The target is a winged helix-turn-helix transcriptional regulator from Bacillota: MSNEYEILSHLEKNEVTSQRKIARGTGLSLGTVNLLLKRMVRKGLVKIERLNAKTLRYIITPKGMAEKTRLAYQYMKNSYRQIVKISEALEQVLEERKYQGQHDEVVFLGPRDEILEILKIAAGRLNIKYIIAESWEELKVKRNGTEDVLIITWISYSDEKFSADENVINILEKI

The starting design is a minibinder of 63 residues: SPFLASMSEKEFKDWLESMRKILEELAGKDGMTKAEIDAMFGAFAEYLTAAYAQAKEEQAAAQ

Predicted starting complex, target first:
């Protein structure tokens, strides 16, 4: 989700809040919250109301509600575009290796994050089997060697042998 | 994510339904067919359901 959407959602849910509470609820830095709130007030998305000498209330406006809706729609479109791009890249990599006469066991090597979840969805839709490993060490425990293995990654490894190995592919470089 | 983890299962399902309504309204105005809207939301919901489950596991592990 965009940072602005998460702040607007927090304000809709919490009538009386603070920049620190917004930062905790959204996972954003206090500095980022301060900058975005100033911007949203200037744009008329949020109003500041003083309840008493020590307490401010941040009020989402009708324009702010419309902006929240627009941001949600944009997020859904962008997420779908990324799922499609990664799915197409994965399919293309597999077709190219199949054309070259290779029949590989697929390994997703990397952190358990949102890109892994996209790869799992893509693999399911392509009806391919895979194993998951977070590190090279974990992969070695799950498998004896890397022969006949296609390793799909989405992070940069400092080890130069990964970048030179044709059996290791960074899927984000293929989109 | 802290945003996803802050929701109960009911709140998450209600939030997904609100997102579906937003997509149907705005994508319909963009000329998308129902089949295209269903495919887009299906992919989005599949992804978010997995992300929600992971966020709740991380929250439970921190307790």
């Amino acid at each position: 989700m965009s940072n602005e959407y998460e702040i607007l959602s927090h304000l809709e849910k919490n009538e009386v809040t603070s920049q620190r509470k917004i930062a905790r609820g959204t996972g954003l830095s206090l500095g980022t919250v301060n900058l975005l709130l100033k911007r949203m007030v200037r744009k008329g998305l949020v109003k500041i109301e003083r309840l008493n000498a020590k307490t401010l209330r941040y009020i989402i406006t009708p324009k702010g509600m419309a902006e929240k809706t627009r941001l949600a729609y944009q997020y859904m479109k962008n997420s779908y575009r990324q799922i499609v791009k990664i799915s197409e890249a994965l399919e293309q990599v597999l077709e190219e290796r199949k054309y070259q006469g290779q029949h590989d066991e697929v390994v997703f090597l990397g952190p358990r994050d949102e890109i892994l979840e996209i790869l799992k969805i893509a693999a399911g839709r392509l009806n391919i089997k895979y194993i998951i490993a977070e590190s090279w060490e974990e992969l070695k425990v799950k498998r004896n060697g890397t022969e006949d293995v296609l390793i799909i990654t989405w992070i940069s490894y400092s080890d130069e042998k990964f970048s030179a190995d044709e059996n290791v592919i960074n899927i984000l470089e293929k989109i | 994510s802290p945003f996803l983890a802050s929701m109960s299962e009911k709140e998450f399902k209600d939030w997904l339904e609100s997102m579906r309504k937003i997509l149907e309204e705005l994508a319909g105005k963009d000329g998308m067919t129902k089949a295209e809207i269903d495919a887009m939301f299906g992919a989005f919901a599949e992804y978010l359901t997995a992300a929600y489950a992971q966020a709740k596991e991380e929250q439970a592990a921190a307790q």

The site is mostly helical. The binder's second helix lies against target T69, A72, Y73 and M76, while its third runs past target Y75 to I83 and reaches E114, E117, I118 and I121. Binder F3 and W15 meet the target's N-terminal end, around M1, Y5, E6 and S9.

Every structure and every effect on binding here is computed rather than measured. Each variant makes one swap in the incumbent, the best binder so far, and is compared with it.

## Variant 1: position 26

Binder L26, in the second helix, rests against target Y73. Does L to M at position 26 strengthen the binder's hold on the target?

Prediction: No, binding stays roughly where it was, and the starting design remains the incumbent. Methionine keeps target Y73 and also reaches T69, so an added contact need not bring a gain.

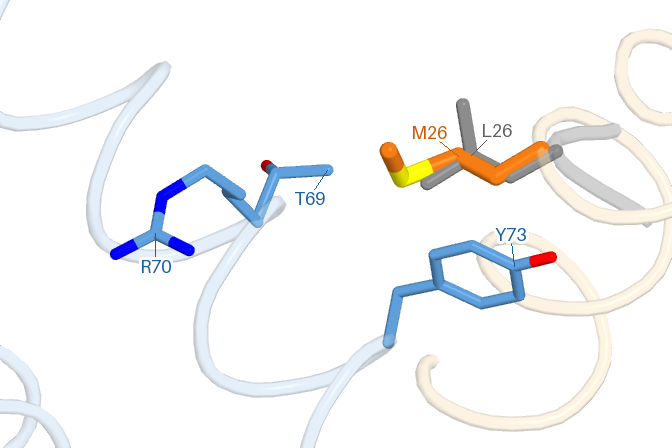
L to M at position 26, with the old side chain gray, the new one orange, and target T69, R70 and Y73 blue. Dashes in these pictures mark polar contacts in a single prediction; the text counts only contacts that most of the models share.

## Variant 2: position 27

Binder A27, in the second helix, also lies against target Y73. Can you tell whether A to G at position 27 damages the interface?

Prediction: No, it likely benefits binding, and G27 is carried forward. Glycine only grazes target Y73, and binder A43 loses touch with target I83. Removing the methyl group may let the helix settle differently, but the contacts do not explain the gain.

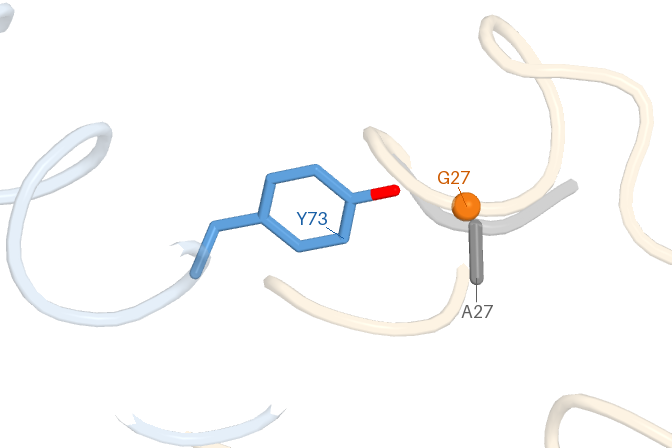
A to G at position 27, beside target Y73.

## Variant 3: position 39

Binder A39, in the third helix, only brushes target Y80. What is A to R at position 39 likely to do to binding?

Prediction: Likely nothing, so A39 stays. Despite its length and charge, arginine engages target Y80 no more than alanine does, which suggests a position on the margin of the interface.

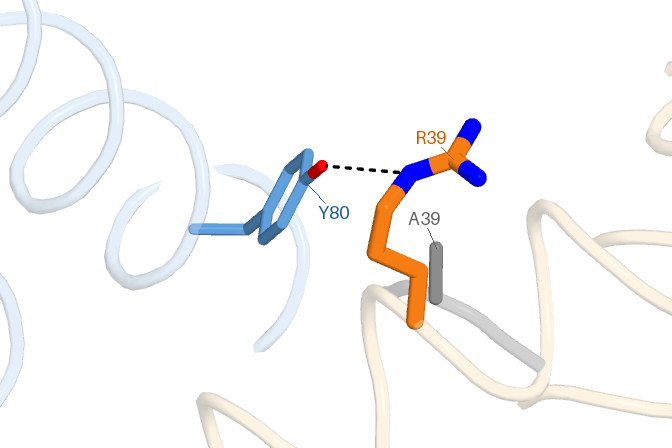
A to R at position 39, near target Y80.

## Variant 4: position 44

Binder F44, in the third helix, sits against target Y75 and M76. Does F to W at position 44 favor or disfavor binding?

Prediction: It does neither, and F44 stays. Tryptophan meets the same two residues, while a backbone hydrogen bond between binder F3 and target G25 disappears. This spot seems to accept a larger aromatic ring without rewarding it.

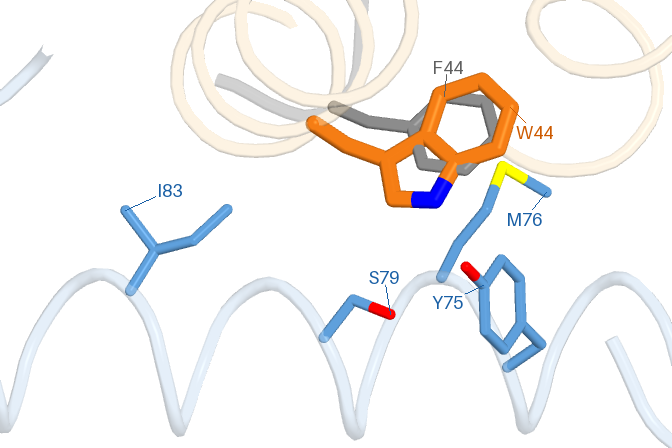
F to W at position 44, with target Y75, M76, S79 and I83.

## Variant 5: position 23

Binder L23, in the second helix, nestles against target Y73 and M76. Claim: L to W at position 23 makes a better binder than the incumbent. Agree or disagree?

Prediction: Disagree; it is expected to bind far worse, and L23 stays. The variant cannot be placed reliably on the target, so its contacts are unknown. The bulky indole probably overfills a space that suits leucine.

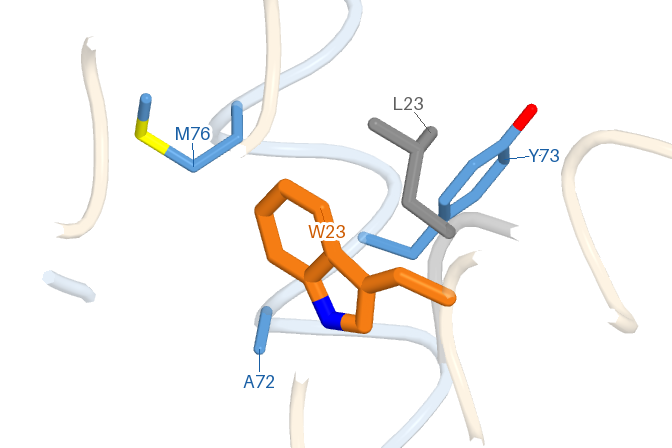
L to W at position 23, with target A72, Y73 and M76.

## Variant 6: position 44

The ring of binder F44 lies against target Y75 and M76. Does F to D at position 44 strengthen the binder's hold?

Prediction: No, binding gets far weaker, and the swap is dropped. No trustworthy bound arrangement emerges. Since tryptophan is tolerated here, the likely problem is replacing a broad nonpolar surface with a small charged group that is costly to bury.

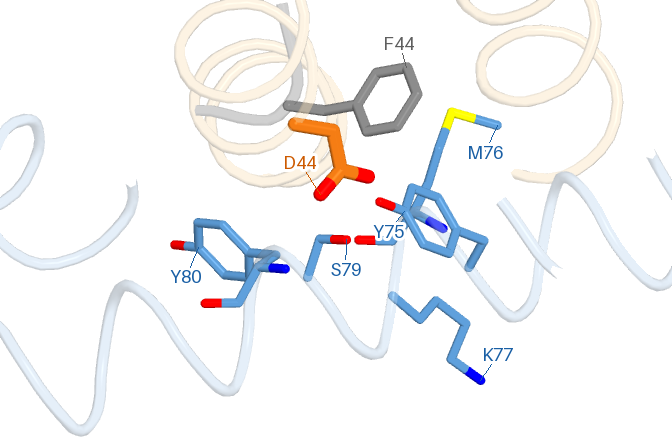
F to D at position 44, laid onto the incumbent's pose, with target Y75, M76, K77, S79 and Y80.

## Variant 7: position 3

Binder F3, in the first helix, touches target Y5, E6 and S9, and shares a backbone hydrogen bond with target G25. Would you say that F to M at position 3 damages the interface?

Prediction: Yes, binding likely suffers, so F3 stays. Methionine retains target Y5 and E6 but loses S9 and the hydrogen bond. A flexible chain may cover this patch less well than a flat, rigid ring.

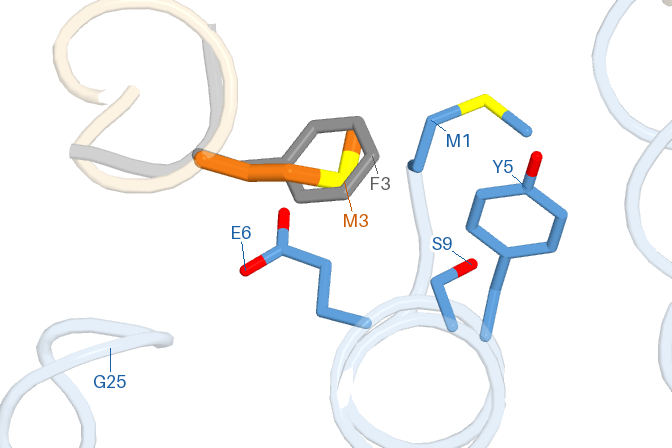
F to M at position 3, with target M1, Y5, E6, S9 and G25.

## Variant 8: position 48

Binder L48, in the third helix, scarcely reaches target Y75. Does L to M at position 48 favor or disfavor binding?

Prediction: It favors binding, and M48 joins G27 in the incumbent. Methionine settles against target M1 and Y75, probably because its unbranched chain reaches farther. Binder F44 also gains target M1, and binder L26 makes a backbone hydrogen bond to target Y73, so part of the benefit may be indirect.

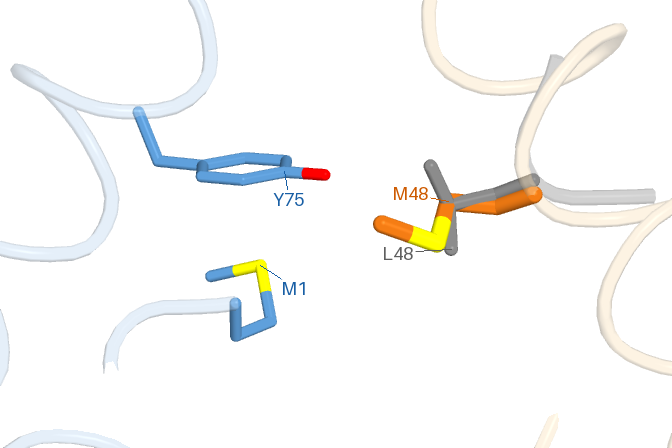
L to M at position 48, with target M1 and Y75.

## Variant 9: position 51

Binder A51, in the third helix, has no lasting contact with the target. What is A to L at position 51 likely to do to binding?

Prediction: Likely enhance it, and L51 joins G27 and M48. Leucine reaches target E114 and E117, plausibly using the nonpolar stems of these charged side chains. Elsewhere, target M1 gains binder F3 and M19 while losing F44, and binder Y47 trades target E114 for S79.

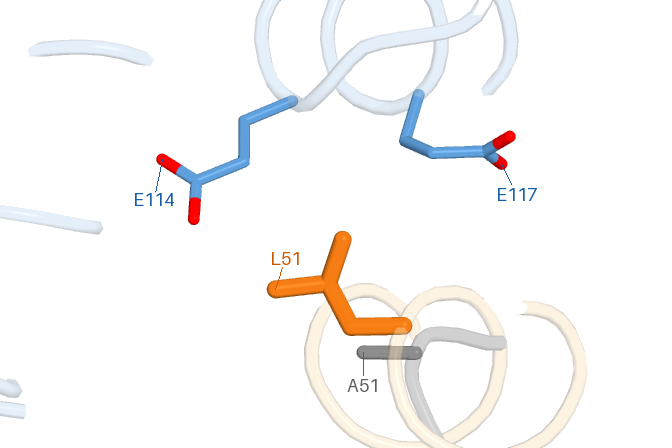
A to L at position 51, with target E114 and E117.

## Variant 10: position 19

Binder M19, in the second helix, spans target M1, A72 and M76. Claim: M to F at position 19 improves on the incumbent. Agree or disagree?

Prediction: Disagree; it is about equal, and M19 stays. Phenylalanine keeps those partners and adds target Y5. Binder F44 picks up target S79 and binder M48 meets target Y75, but binder F3 loses target M1. Either large nonpolar side chain appears to fill the space adequately.

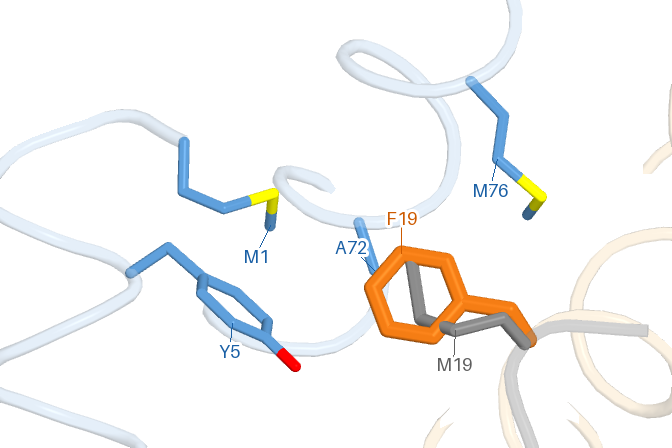
M to F at position 19, with target M1, Y5, A72 and M76.

## Variant 11: position 26

Binder L26 leans on target Y73. Does L to K at position 26 strengthen the binder's grip?

Prediction: No, binding stays roughly where it was, and L26 is retained. Lysine also lies against target Y73. Its hydrocarbon stem can presumably stand in for leucine while the charged tip remains in water.

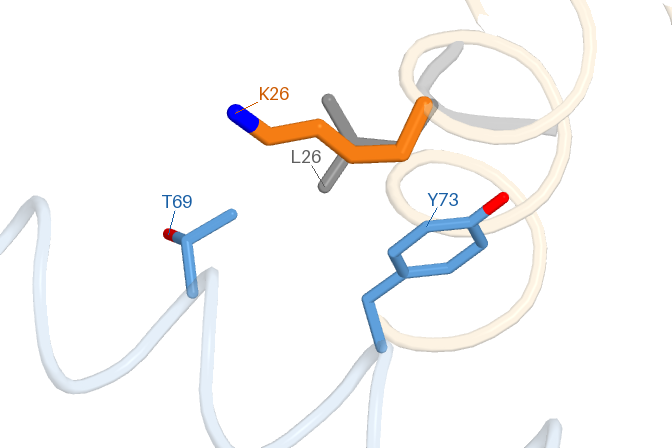
L to K at position 26, with target T69 and Y73.

## Variant 12: position 3

Binder F3 now covers target M1, Y5, E6 and S9. Can you tell whether F to Y at position 3 damages the interface?

Prediction: No, binding likely holds, and the incumbent is unchanged. Tyrosine loses target M1 but keeps Y5, E6 and S9, while binder M48 touches target Y75. Set beside the methionine variant, this suggests that the aromatic ring matters and the hydroxyl adds little.

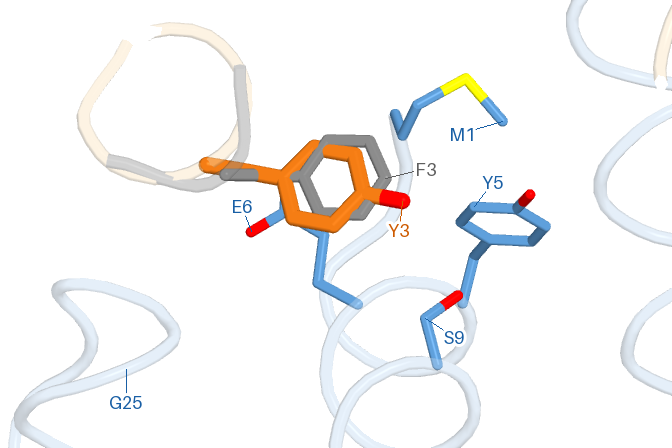
F to Y at position 3, with target M1, Y5, E6, S9 and G25.

## Variant 13: position 19

Binder M19 links target M1 with A72 and M76. What is M to V at position 19 likely to do to binding?

Prediction: Likely diminish it, so M19 stays. Valine touches only target M76. It seems too short to bridge the gap that methionine and phenylalanine both span, and its branching near the backbone is also less suited to a helix.

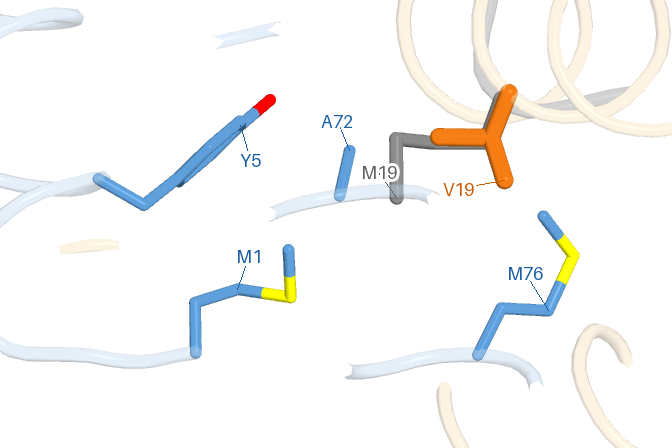
M to V at position 19, with target M1, Y5, A72 and M76.

## Variant 14: position 47

Binder Y47, in the third helix, sits among target S79, I83, I118 and I121. Does Y to L at position 47 favor or disfavor binding?

Prediction: It does neither, and Y47 stays. Leucine keeps target I118 and I121 and exchanges S79 and I83 for E114 and E117, while binder M48 meets target Y75. Nonpolar bulk appears sufficient here, even without a ring.

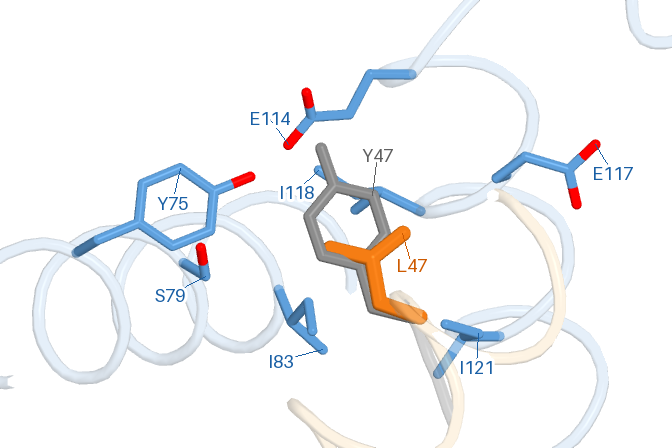
Y to L at position 47, with target S79, I83, E114, E117, I118 and I121.

## Variant 15: position 54

Binder Q54, in the third helix, forms a hydrogen bond to the backbone of target R112, in a loop. Claim: Q to A at position 54 makes a better binder than the incumbent. Agree or disagree?

Prediction: Disagree; it is about equal, and Q54 stays. Alanine gives up the bond and only skims target E117, while binder F3 loses target S9. The bond may be worth little because water can satisfy the same groups.

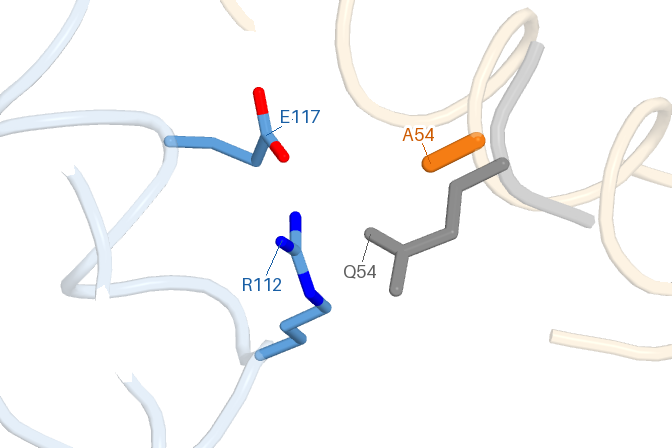
Q to A at position 54, with target R112 and E117.

## Variant 16: position 15

Binder W15, in the second helix, rests on target M1 and forms a hydrogen bond to target Y5. Does W to H at position 15 strengthen the binder's hold?

Prediction: No, binding stays about the same, and W15 is kept. Histidine lies against target Y5 without the hydrogen bond. Binder F3 loses target M1 but regains its backbone bond to G25, and binder F44 and Y47 add target S79 and E114, respectively. These shifts may offset the smaller ring.

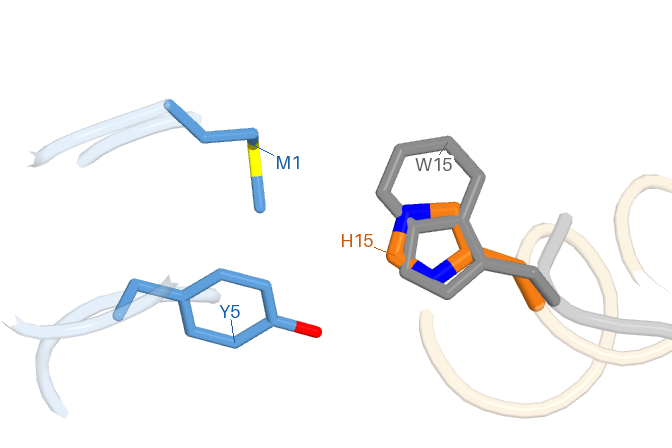
W to H at position 15, with target M1 and Y5.

## Variant 17: position 26

Binder L26 offers a nonpolar surface to target Y73. Would you say that L to E at position 26 damages the interface?

Prediction: No, binding likely holds, and L26 stays. Glutamate touches target T69 and Y73, and binder I22, Y47 and M48 add target A72, E114 and Y75, respectively. With methionine and both charges tolerated, position 26 is probably partly exposed to water.

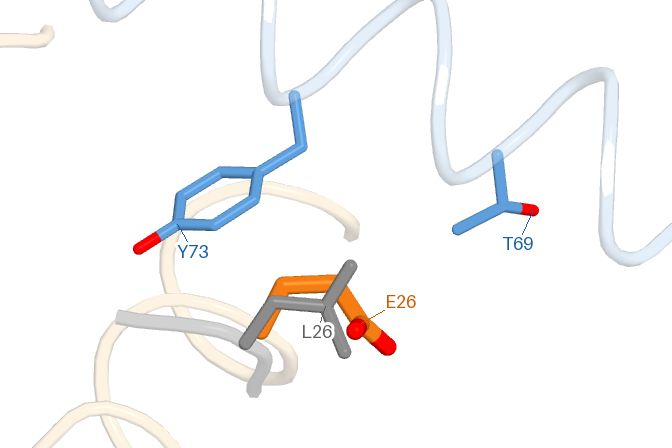
L to E at position 26, with target T69 and Y73.

## Variant 18: position 47

Binder Y47 contacts target S79 and the isoleucines I83, I118 and I121. What is Y to N at position 47 likely to do to binding?

Prediction: Likely diminish it, and the swap is dropped. Asparagine keeps only target I121. Elsewhere, target M1 exchanges binder F3 and M19 for F44, binder M40 reaches target M76, and the backbone bond to target G25 returns. Given that leucine is tolerated, asparagine seems too small and polar for this patch.

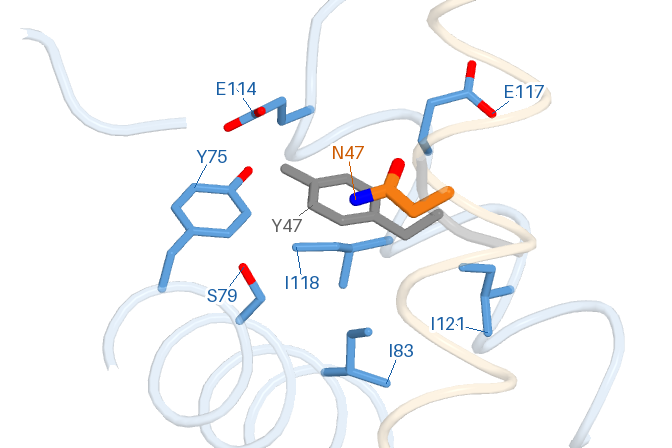
Y to N at position 47, with target S79, I83, E114, E117, I118 and I121.

## Variant 19: position 30

Binder D30, in the second helix, touches target Y73, forms a hydrogen bond to it, and makes a salt bridge with target K77. Does D to Y at position 30 favor or disfavor binding?

Prediction: It does neither, and D30 stays. Tyrosine lies against target Y73 but makes neither polar link. Its ring may compensate, or those links may contribute little to begin with.

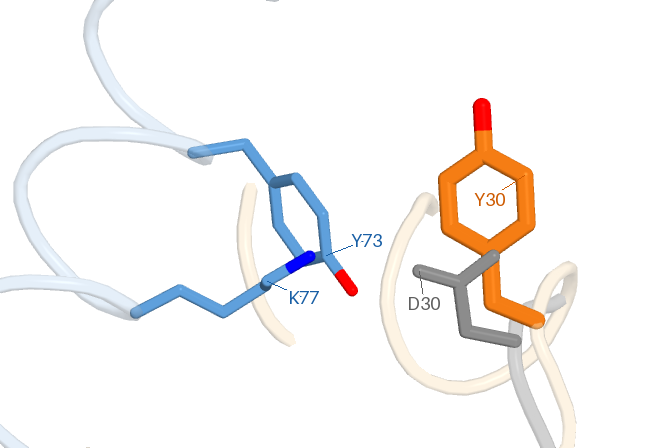
D to Y at position 30, with target Y73 and K77.

## The best design

The best design carries A to G at position 27, L to M at position 48 and A to L at position 51: SPFLASMSEKEFKDWLESMRKILEELGGKDGMTKAEIDAMFGAFAEYMTALYAQAKEEQAAAQ

It is predicted to bind far better than the start, and its interface is modelled with confidence.

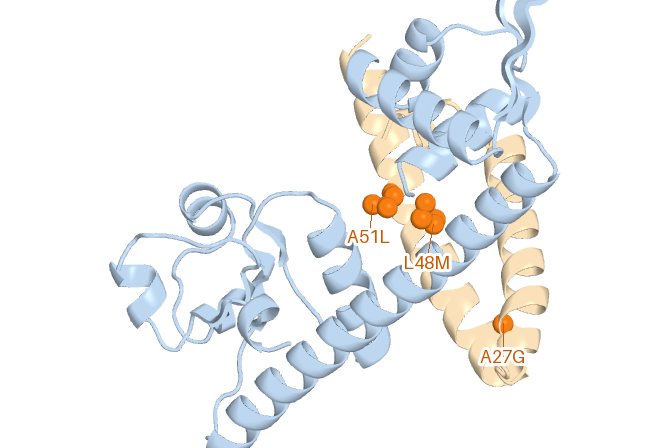
The whole final complex, with the target pale blue, the binder pale orange, and side chains that differ from the start as orange spheres.

## What this target wants

The predictions favor an interface carried by nonpolar side chains at binder positions 3, 19, 23, 44 and 47. Around target M76, they favor a long or aromatic residue at 19 (M or F), leucine at 23 and an aromatic ring at 44 (F or W). Position 3 suits a ring (F or Y) against the target's N-terminal helix, and position 47 suits hydrophobic bulk (Y or L) against target I118 and I121.

Around that core, they favor glycine at 27, methionine at 48 and leucine at 51. The latter two probably help through reach, although the contact between binder M48 and target Y75 comes and goes and is not steady in the best design. Binder positions 15, 26, 30, 39 and 54 tolerate the swaps tried, even where a hydrogen bond or salt bridge is lost.

The predictions weigh most heavily against tryptophan's bulk at 23 and a small charged residue at 44. They also disfavor losing the ring at 3, shortening the side chain at 19, and placing a small polar residue at 47.